Editing a nanobody against an S24 family peptidase

The surface this nanobody covered on the S24 family peptidase of Fructilactobacillus sanfranciscensis was a patch of beta strands, with hydrophobic side chains in the middle and polar and acidic ones around the rim. All structures and binding effects described here were computed, not observed experimentally.

Target sequence: MNKQKQLIDKLVVKNGNYFVLSCIDNSMEPTIANGSQVVVHEQPDAENGQIAVVLFEDENTATLKRIKKTKTGVILTSDNSEYEPIILNKDKRGHILGIVKMEMKRF

Starting nanobody: EVQLVESGGGLVQAGGSLGLSCSASGLINLLIFMGWYRQAPGKQREFVARILRSGRINYADTVKGRFTISRDNAKNTVYLQMNSLKPEDTAVYYCSSLYSTGTSYWGQGTLVTVSS

Predicted structure:
């Protein structure tokens, strides 16, 4: 039994503000591998440079993005350079579900 | 297998109220959020409200102050209380969810019609 998984299970059970999410795309590669699981702290905000779980208002599918706060709004970037930045504004709205605290890779 | 079942849709006059419910089954310990989207004829589907497993709630700006989402964890059911309804609220309302597997689910939809 994986020692890391045991510790994460205890954290999730002990504190309802944490959840595990499987990463189903490659937008944050090489930082977060497609197919990895991440431990997320559920919170409404993220600071510059943090990786957040974001849910766009026109979708129910979560994505992982790196946060850049500006005076006029929030820019979502992907560590995979093949993906374009996304600007959150009145025309493209989204909600931060939480921030990534840990990655568990599968081999 | 995950299933989401909505109920409570119907016809109501403008200014009236209506309550919707959505029950979830399957893999309930992996649930991250449940919520509501709606789609009016000829329009794109839009977010209405969601409640996360922590209890944190998000609302679309268009429904804040008029709609209230709540949850009964014992029944794995979320409710949407819709007050001060307007003809613009007419839509098919869909229950939605996200699970820790990364998979999202939709219910079949329930029609809400608000007559002027």
């Amino acid at each position: 039994m994986n020692k890391q998984k045991q510790l994460i299970d205890k954290l999730v059970v002990k504190n309802g503000n944490y959840f595990v999410l499987s990463c189903i795309d490659n937008s944050m590669e090489p930082t977060i591998a497609n197919g990895s699981q991440v431990v997320v702290h559920e919170q409404p905000d993220a600071e510059n440079g943090q990786i957040a779980v974001v849910l766009f208002e026109d979708e129910n599918t979560a994505t992982l993005k790196r946060i850049k706060k500006t005076k006029t709004g929030v820019i979502l970037t992907s560590d995979n350079s093949e993906y374009e930045p996304i600007i959150l504004n009145k025309d493209k709205r989204g909600h931060i579900l939480g921030i990534v605290k840990m990655e568990m890779k599968r081999f | 297998e995950v299933q989401l079942v909505e109920s409570g849709g119907g016809l109501v006059q403008a200014g009236g109220s209506l309550g919707l419910s959505c029950s979830a089954s399957g893999l309930i310990n992996l649930l991250i959020f449940m919520g509501w989207y709606r789609q009016a004829p000829g329009k794109q589907r839009e977010f209405v409200a969601r409640i996360l497993r922590s209890g944190r709630i998000n609302y679309a700006d268009t429904v804040k102050g008029r709609f209230t989402i709540s949850r009964d964890n014992a029944k794995n059911t979320v409710y949407l209380q819709m007050n001060s309804l307007k003809p613009e609220d007419t839509a098919v309302y869909y229950c939605s969810s996200l699970y820790s597997t990364g998979t999202s689910y939709w219910g079949q939809g329930t029609l809400v019609t608000v007559s002027s």

Numbering runs sequentially along each chain and follows no antibody scheme. At the start, the binder's CDR1 lay on target Phe19, Leu21, Leu55 and Leu97, CDR2 reached target Glu42 and His95, and CDR3 hydrogen bonded to target Ser22 and Asn60. Framework Tyr37 and Phe47 met the target's Glu57 to Asn60 stretch. Each mutant was made from the best design so far and compared with it.

Predicted affinity for the Ile28Thr mutant stayed about the same. Neither side chain at this CDR1 position made steady contact with the target, which probably explains the indifference. The starting design was kept.

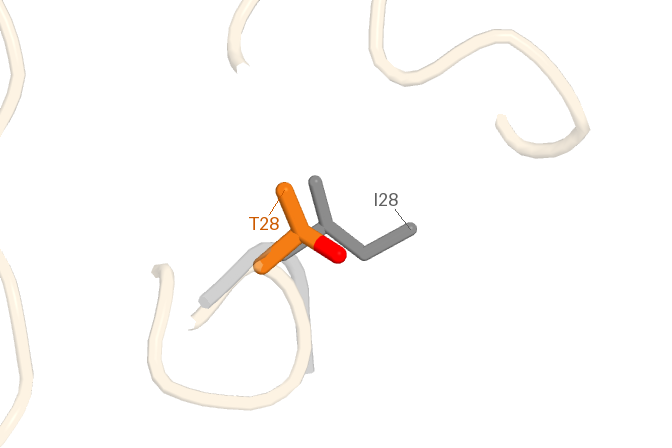
Ile28Thr, with the old side chain gray and the new one orange; target residues are blue in close-ups, but none is near enough to draw here. The close-ups each come from a single predicted structure, whose polar contacts are dashed; a bond that most other predictions lack is treated as absent in the text.

When Leu52Tyr and Arg53His were introduced into CDR2, predicted binding weakened. Tyr52 kept the leucine's packing on target Glu42, reached Leu97 and hydrogen bonded to His95, while His53 rested on target Gly16. Binder Tyr37, however, lost target Glu59. The contacts did not clearly explain the decline, and both edits were dropped.

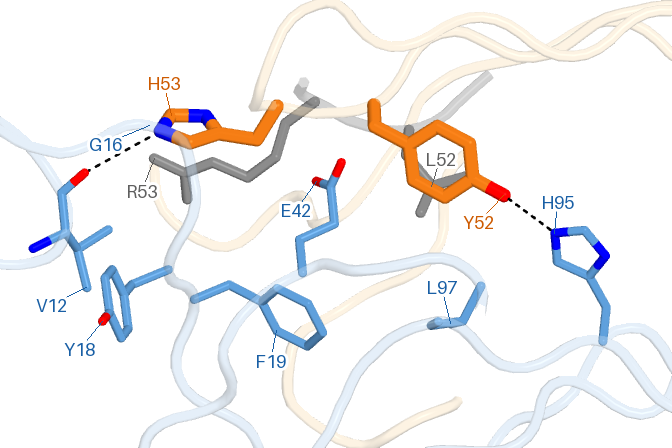
Leu52Tyr and Arg53His near target Gly16, Glu42, His95 and Leu97.

Carrying Arg50Gln and Leu98Phe, the binder was expected to attach more firmly. In CDR2, Gln50 still packed on target Leu55 but gave up the arginine's hydrogen bond to His95. In CDR3, Leu98 had only grazed the target, whereas Phe98 lay against Leu21, Thr61 and Ala62. A larger ring covering hydrophobic surface is a plausible reason, though the edits were not separated. Both were carried forward.

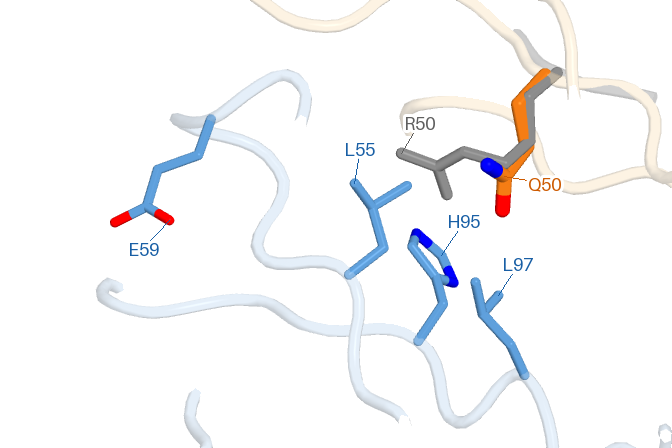
Arg50Gln among target Leu55, Glu59, His95 and Leu97.

As for Ser97Thr, Phe98Leu, Tyr99Trp and Ser104Leu, the binder ended up binding worse in the prediction. Leu98 surrendered the ring's packing, Thr97 made no steady contact, and Trp99 merely brushed target Leu21, as tyrosine had. Leu104 stayed on target Asn60. Losing the phenylalanine may have mattered, but any of these CDR3 edits could have contributed. None was kept.

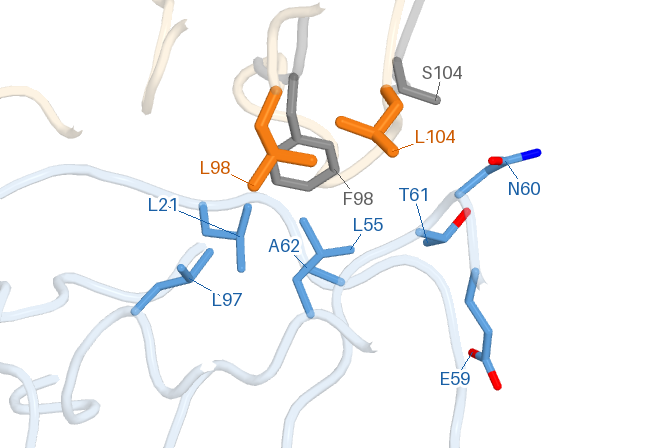
Phe98Leu and Ser104Leu near target Leu21, Asn60, Thr61 and Ala62.

Predicted affinity for the Ser54Thr and Tyr105Ile mutant went down. Thr54 preserved the CDR2 hydrogen bond to target Glu42 and added packing on Asn17. In CDR3, Ile105 lost the backbone hydrogen bond that Tyr105 had made to target Asn60, perhaps outweighing that gain. The pair was discarded.

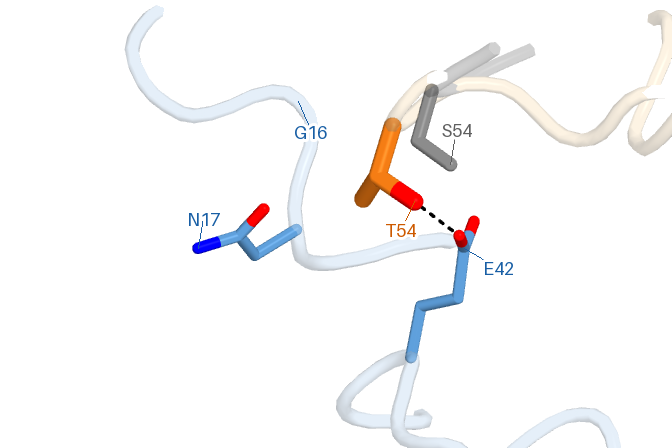
Ser54Thr beside target Gly16, Asn17 and Glu42.

With Asn58Ser and Ser104Arg introduced, modelled binding weakened. The shorter Ser58 no longer reached target His95. Arg104 stretched beyond target Asn60 to pack on Leu55 and hydrogen bond to the backbone of Phe56, Glu57 and Glu59. The pose shifted and binder Tyr37 lost Glu59 and Asn60, so the arginine may have displaced existing contacts in making its own. Neither edit stayed.

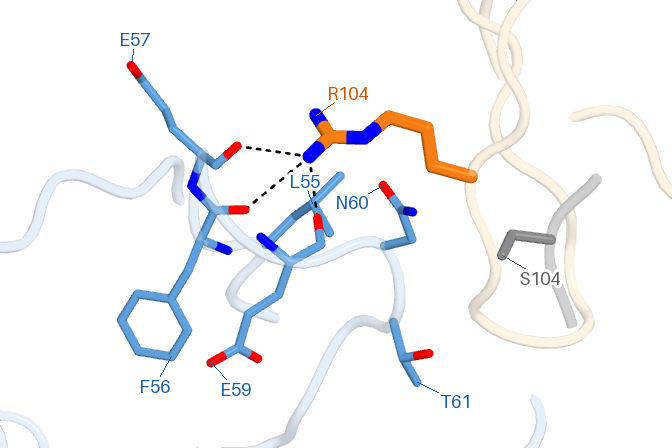
Ser104Arg beside target Leu55, Phe56, Glu57, Glu59 and Asn60.

Carrying Arg53Gln and Gly102Asn, the binder was predicted to hold less firmly. Gln53 kept the arginine's hydrogen bond to the backbone of target Tyr18. Where Gly102 had hardly touched the target, Asn102 hydrogen bonded to Ile24, Asp25 and Ala62. Meanwhile binder Phe33 lost target Leu97 and binder Tyr37 lost target Glu59, a possible cost of accommodating the new side chain. Both edits were dropped.

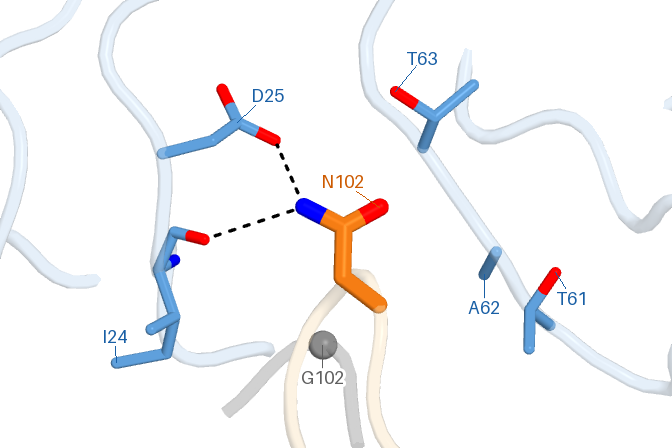
Gly102Asn near target Ile24, Asp25 and Ala62, with the old binder laid onto the new pose.

As for Gln50Arg and Ser104Asp, predicted binding ended up far worse. Arg50 packed on target Leu55 just as glutamine had. Asp104 still hydrogen bonded to target Asn60, but lost the serine's packing and its bond to that residue's backbone. A carboxylate near the target's acidic Glu57 to Glu59 stretch is the likelier culprit, although it was not tested alone. The mutant was set aside.

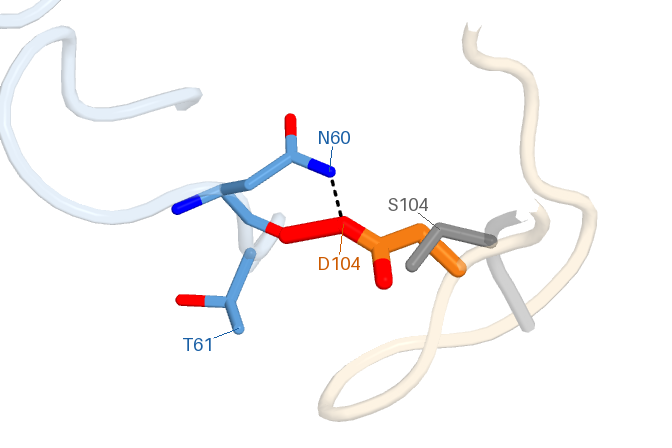
Ser104Asp beside target Asn60 and Thr61.

Predicted affinity for the mutant with Ile32Leu, Tyr99Asn, Ser100Arg and Thr101Lys fell. Leu32 took over the packing on target Phe19, Asn99 lost its faint touch on Leu21, and Lys101 remained barely engaged. Arg100 reached target Val20 and kept the backbone pairing with Ser22, but lost the serine's additional bond there. With binder Leu52 also leaving target Glu42, no single cause stood out, and nothing was retained.

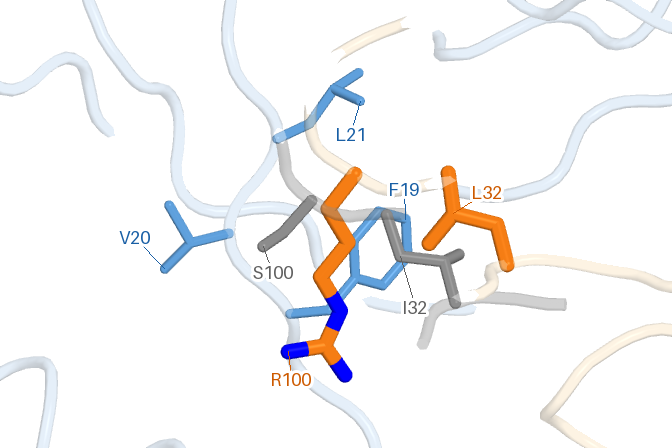
Ser100Arg and Ile32Leu near target Phe19, Val20 and Leu21.

When Arg53Pro, Asn58Asp, Tyr59Trp and Thr101Leu went in, computed binding weakened. Leu101 replaced a glancing contact with packing on target Leu21, Cys23, Ala62 and Leu64, plus backbone pairing with Ser22 and Ile24. CDR2 loosened, though: Pro53 lost the bond to target Tyr18, Asp58 slipped off His95, and Trp59 made no steady contact. Those losses could have masked a useful leucine, but the whole set was dropped.

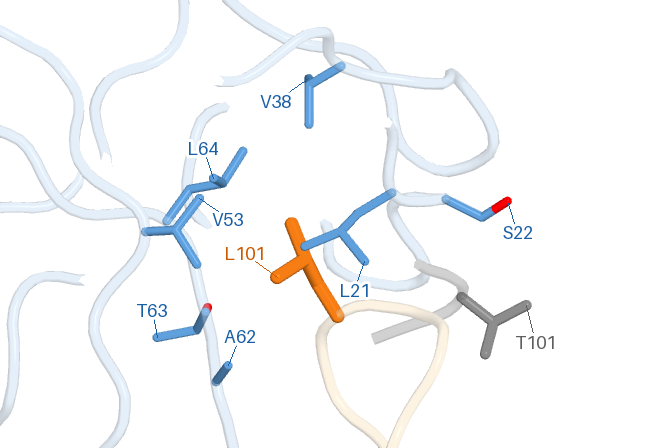
Thr101Leu among target Leu21, Ser22, Ala62 and Leu64, with the old binder laid onto the new pose.

Carrying Ser100Ile and Thr101Asn, the binder was expected to attach far less firmly. Ile100 packed on target Val20 and kept the backbone pairing with Ser22 while losing the additional bond, much like Arg100. Asn101 skimmed target Ser22 and Ile24 as threonine had. Such modest changes did not account for so large a drop, and neither edit was kept.

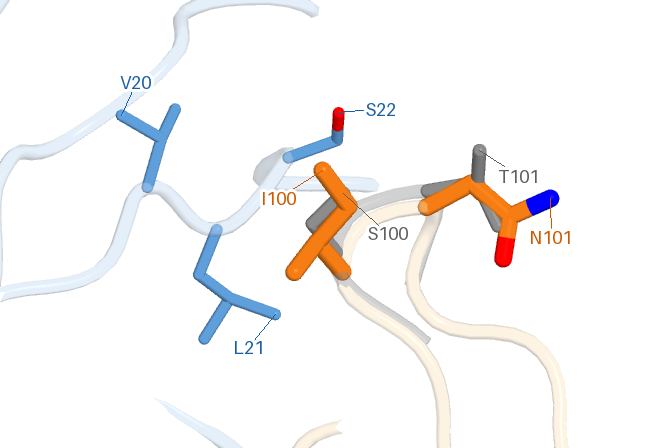
Ser100Ile and Thr101Asn beside target Val20, Leu21 and Ser22.

As for Gly102Asn alone, the binder ended up with worse predicted binding. The asparagine again hydrogen bonded to target Ile24, Asp25 and Ala62, while binder Tyr37 lost target Glu59 and binder Arg56 lost its packing on target Gln43. On this background the edit was unfavorable by itself, despite its new bonds, so glycine stayed.

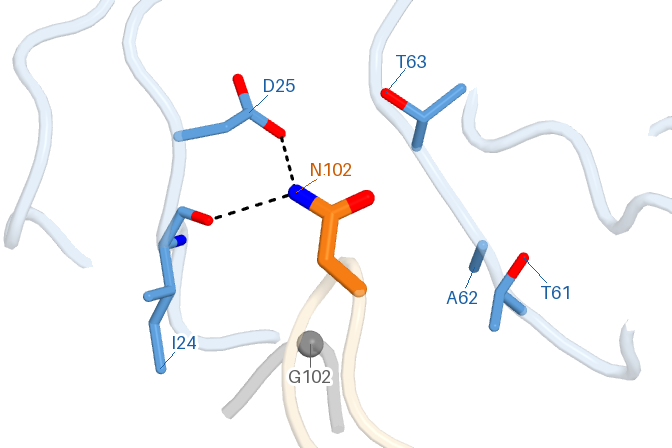
Gly102Asn near target Ile24, Asp25 and Ala62, with the old binder laid onto the new pose.

Predicted affinity for the mutant with Gln50Arg, Asn58Lys, Tyr99Ala and Gly102Asn went up. Arg50 moved from target Leu55 to hydrogen bond with His95, Lys58 kept the packing on His95, and Ala99 still only grazed Leu21. Asn102 sat differently this time, packing on target Leu21, Ser22, Ile24, Thr61 and Ala62 and bonding to the backbone of Ser22 and Ala62. Binder Phe98 also spread onto target Leu55 and Leu97. Removing the bulky tyrosine may have let CDR3 settle, and the added positive charge may have suited the acidic rim, but neither idea was isolated. Binder Tyr37 lost target Glu59 here too, so that contact was apparently dispensable. This became the best design so far.

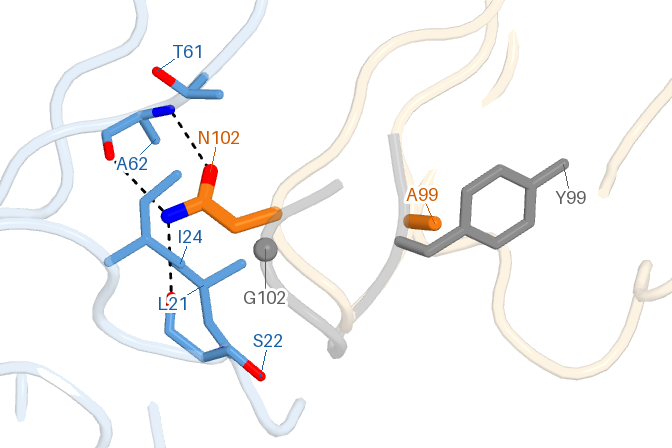
Gly102Asn and Tyr99Ala near target Leu21, Ser22, Ile24, Thr61 and Ala62.

When Thr101Ser was introduced, predicted binding was essentially unchanged. Threonine had lightly touched target Ser22 and Ile24, and serine touched only Ser22, so the missing methyl group seemed to matter little. Threonine was retained.

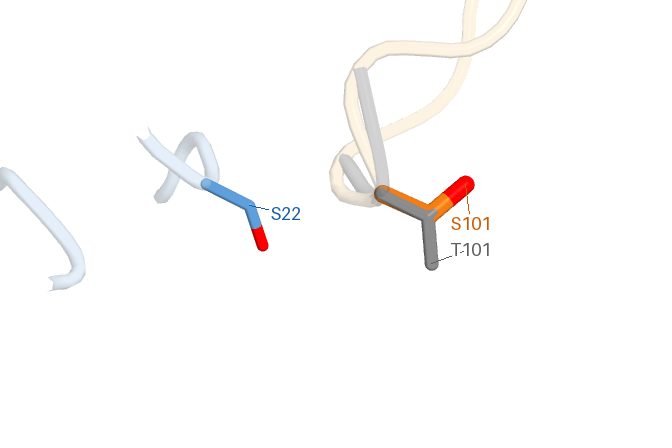
Thr101Ser beside target Ser22.

Carrying Phe33Thr, the binder was predicted to attach more firmly. The CDR1 phenylalanine had packed on target Leu55 and Leu97, which threonine scarcely reached. In exchange, binder Tyr37 hydrogen bonded to the backbone of target Glu57 and regained Asn60, and binder Arg56 bonded to the backbone of target Gln43. With Phe98 already on target Leu55, a second ring may have crowded the interface. The edit was carried forward.

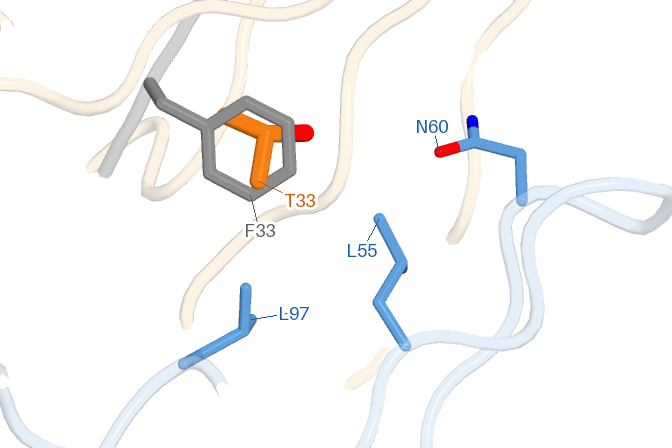
Phe33Thr near target Leu55, Asn60 and Leu97.

As for Ile32Asp, Ser97Ile, Phe98Leu and Thr101Ser, predicted binding ended up far worse. No reliable placement of the binder emerged, so its contacts could not be read. Previously Ile32 had packed on target Phe19, Ser97 had bonded to Asn60 through its backbone, and Phe98 had covered Leu21, Leu55, Thr61 and Ala62. Thr101Ser had been neutral alone, so suspicion falls on the others, particularly putting a charge against Phe19 and removing the ring. All were discarded.

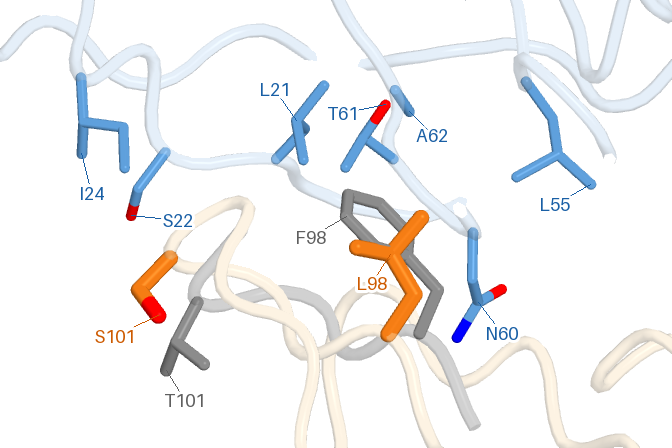
Phe98Leu and Thr101Ser with target Leu21, Ser22, Leu55, Thr61 and Ala62.

Predicted affinity for the mutant with Leu30Phe, Leu52Asp, Arg56Leu and Asn102Val dropped sharply. Asp52 replaced packing on target Glu42 with a nearby like charge. Leu56 packed on target Gln43 and Pro44 but lost the arginine's salt bridge to Glu42 and its bonds to the backbone of Gln43, Ile96 and Leu97. Val102 kept the packing but not the bond to target Ser22, and Phe30 made no steady contact. Trading attraction for repulsion at Glu42 probably did much of the damage. The mutant was rejected.

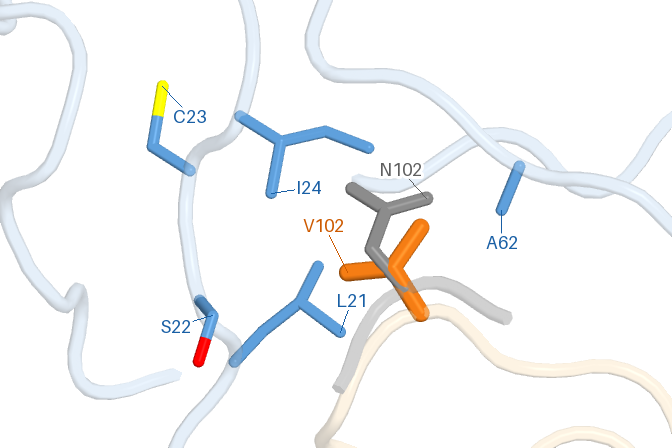
Asn102Val near target Leu21, Ser22, Ile24 and Ala62.

When Thr101Tyr was introduced, modelled binding weakened greatly. Unlike the barely engaged threonine, tyrosine reached out to target Lys5, Val20 and Gln37, and neighboring binder Ser100 lost its backbone pairing with target Ser22. The ring may have pulled CDR3 away from that strand, so threonine stayed.

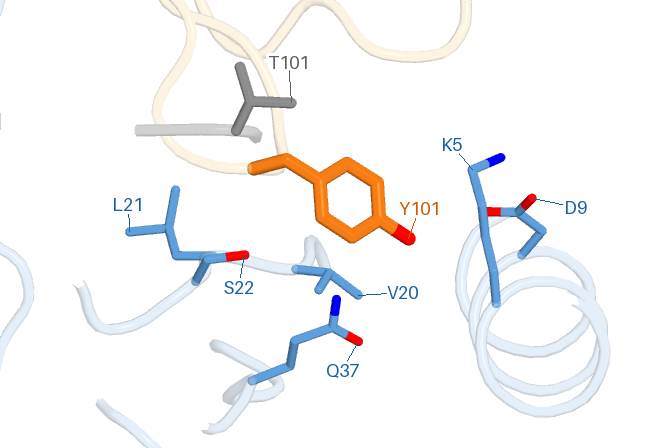
Thr101Tyr near target Lys5, Val20, Ser22 and Gln37.

The best design overall was the one completed by Phe33Thr. It differed from the start by Phe33Thr, Asn58Lys, Leu98Phe, Tyr99Ala and Gly102Asn, and was predicted to bind far better, with a confidently modelled interface.

Final nanobody: EVQLVESGGGLVQAGGSLGLSCSASGLINLLITMGWYRQAPGKQREFVARILRSGRIKYADTVKGRFTISRDNAKNTVYLQMNSLKPEDTAVYYCSSFASTNTSYWGQGTLVTVSS

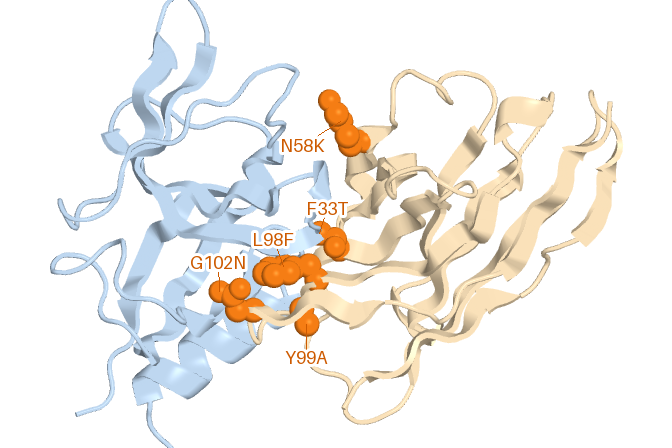
The final complex, with the target pale blue, the binder pale orange and the side chains that differ from the start as orange spheres.

The predictions favored a binder with an aromatic ring at 98 over target Leu21, Leu55, Thr61 and Ala62, a small residue at 33 alongside it, and a hydrophobic one at 32 on target Phe19. In CDR2, they favored Arg56 pairing with target Glu42 and nearby backbone, supported by Leu52 and Ser54, with Arg50 and Lys58 at target His95. Framework Tyr37, Phe47 and Trp106 covered target Glu57, His95 and Asn60. In CDR3, the preferred designs kept serine at 100 and 104 for hydrogen bonds to the backbone of target Ser22 and Asn60, and a small hydroxyl side chain sufficed at 101. Asn102 was favored only together with Arg50, Lys58 and Ala99.

The predictions argued against tyrosine at 101 and, less directly because the edits came in groups, against acidic residues at 32, 52 and 104 or larger replacements for serines 100 and 104. Extra contacts at an edited position often accompanied weaker predicted binding, so each side chain had to be judged by how the whole interface fitted around it.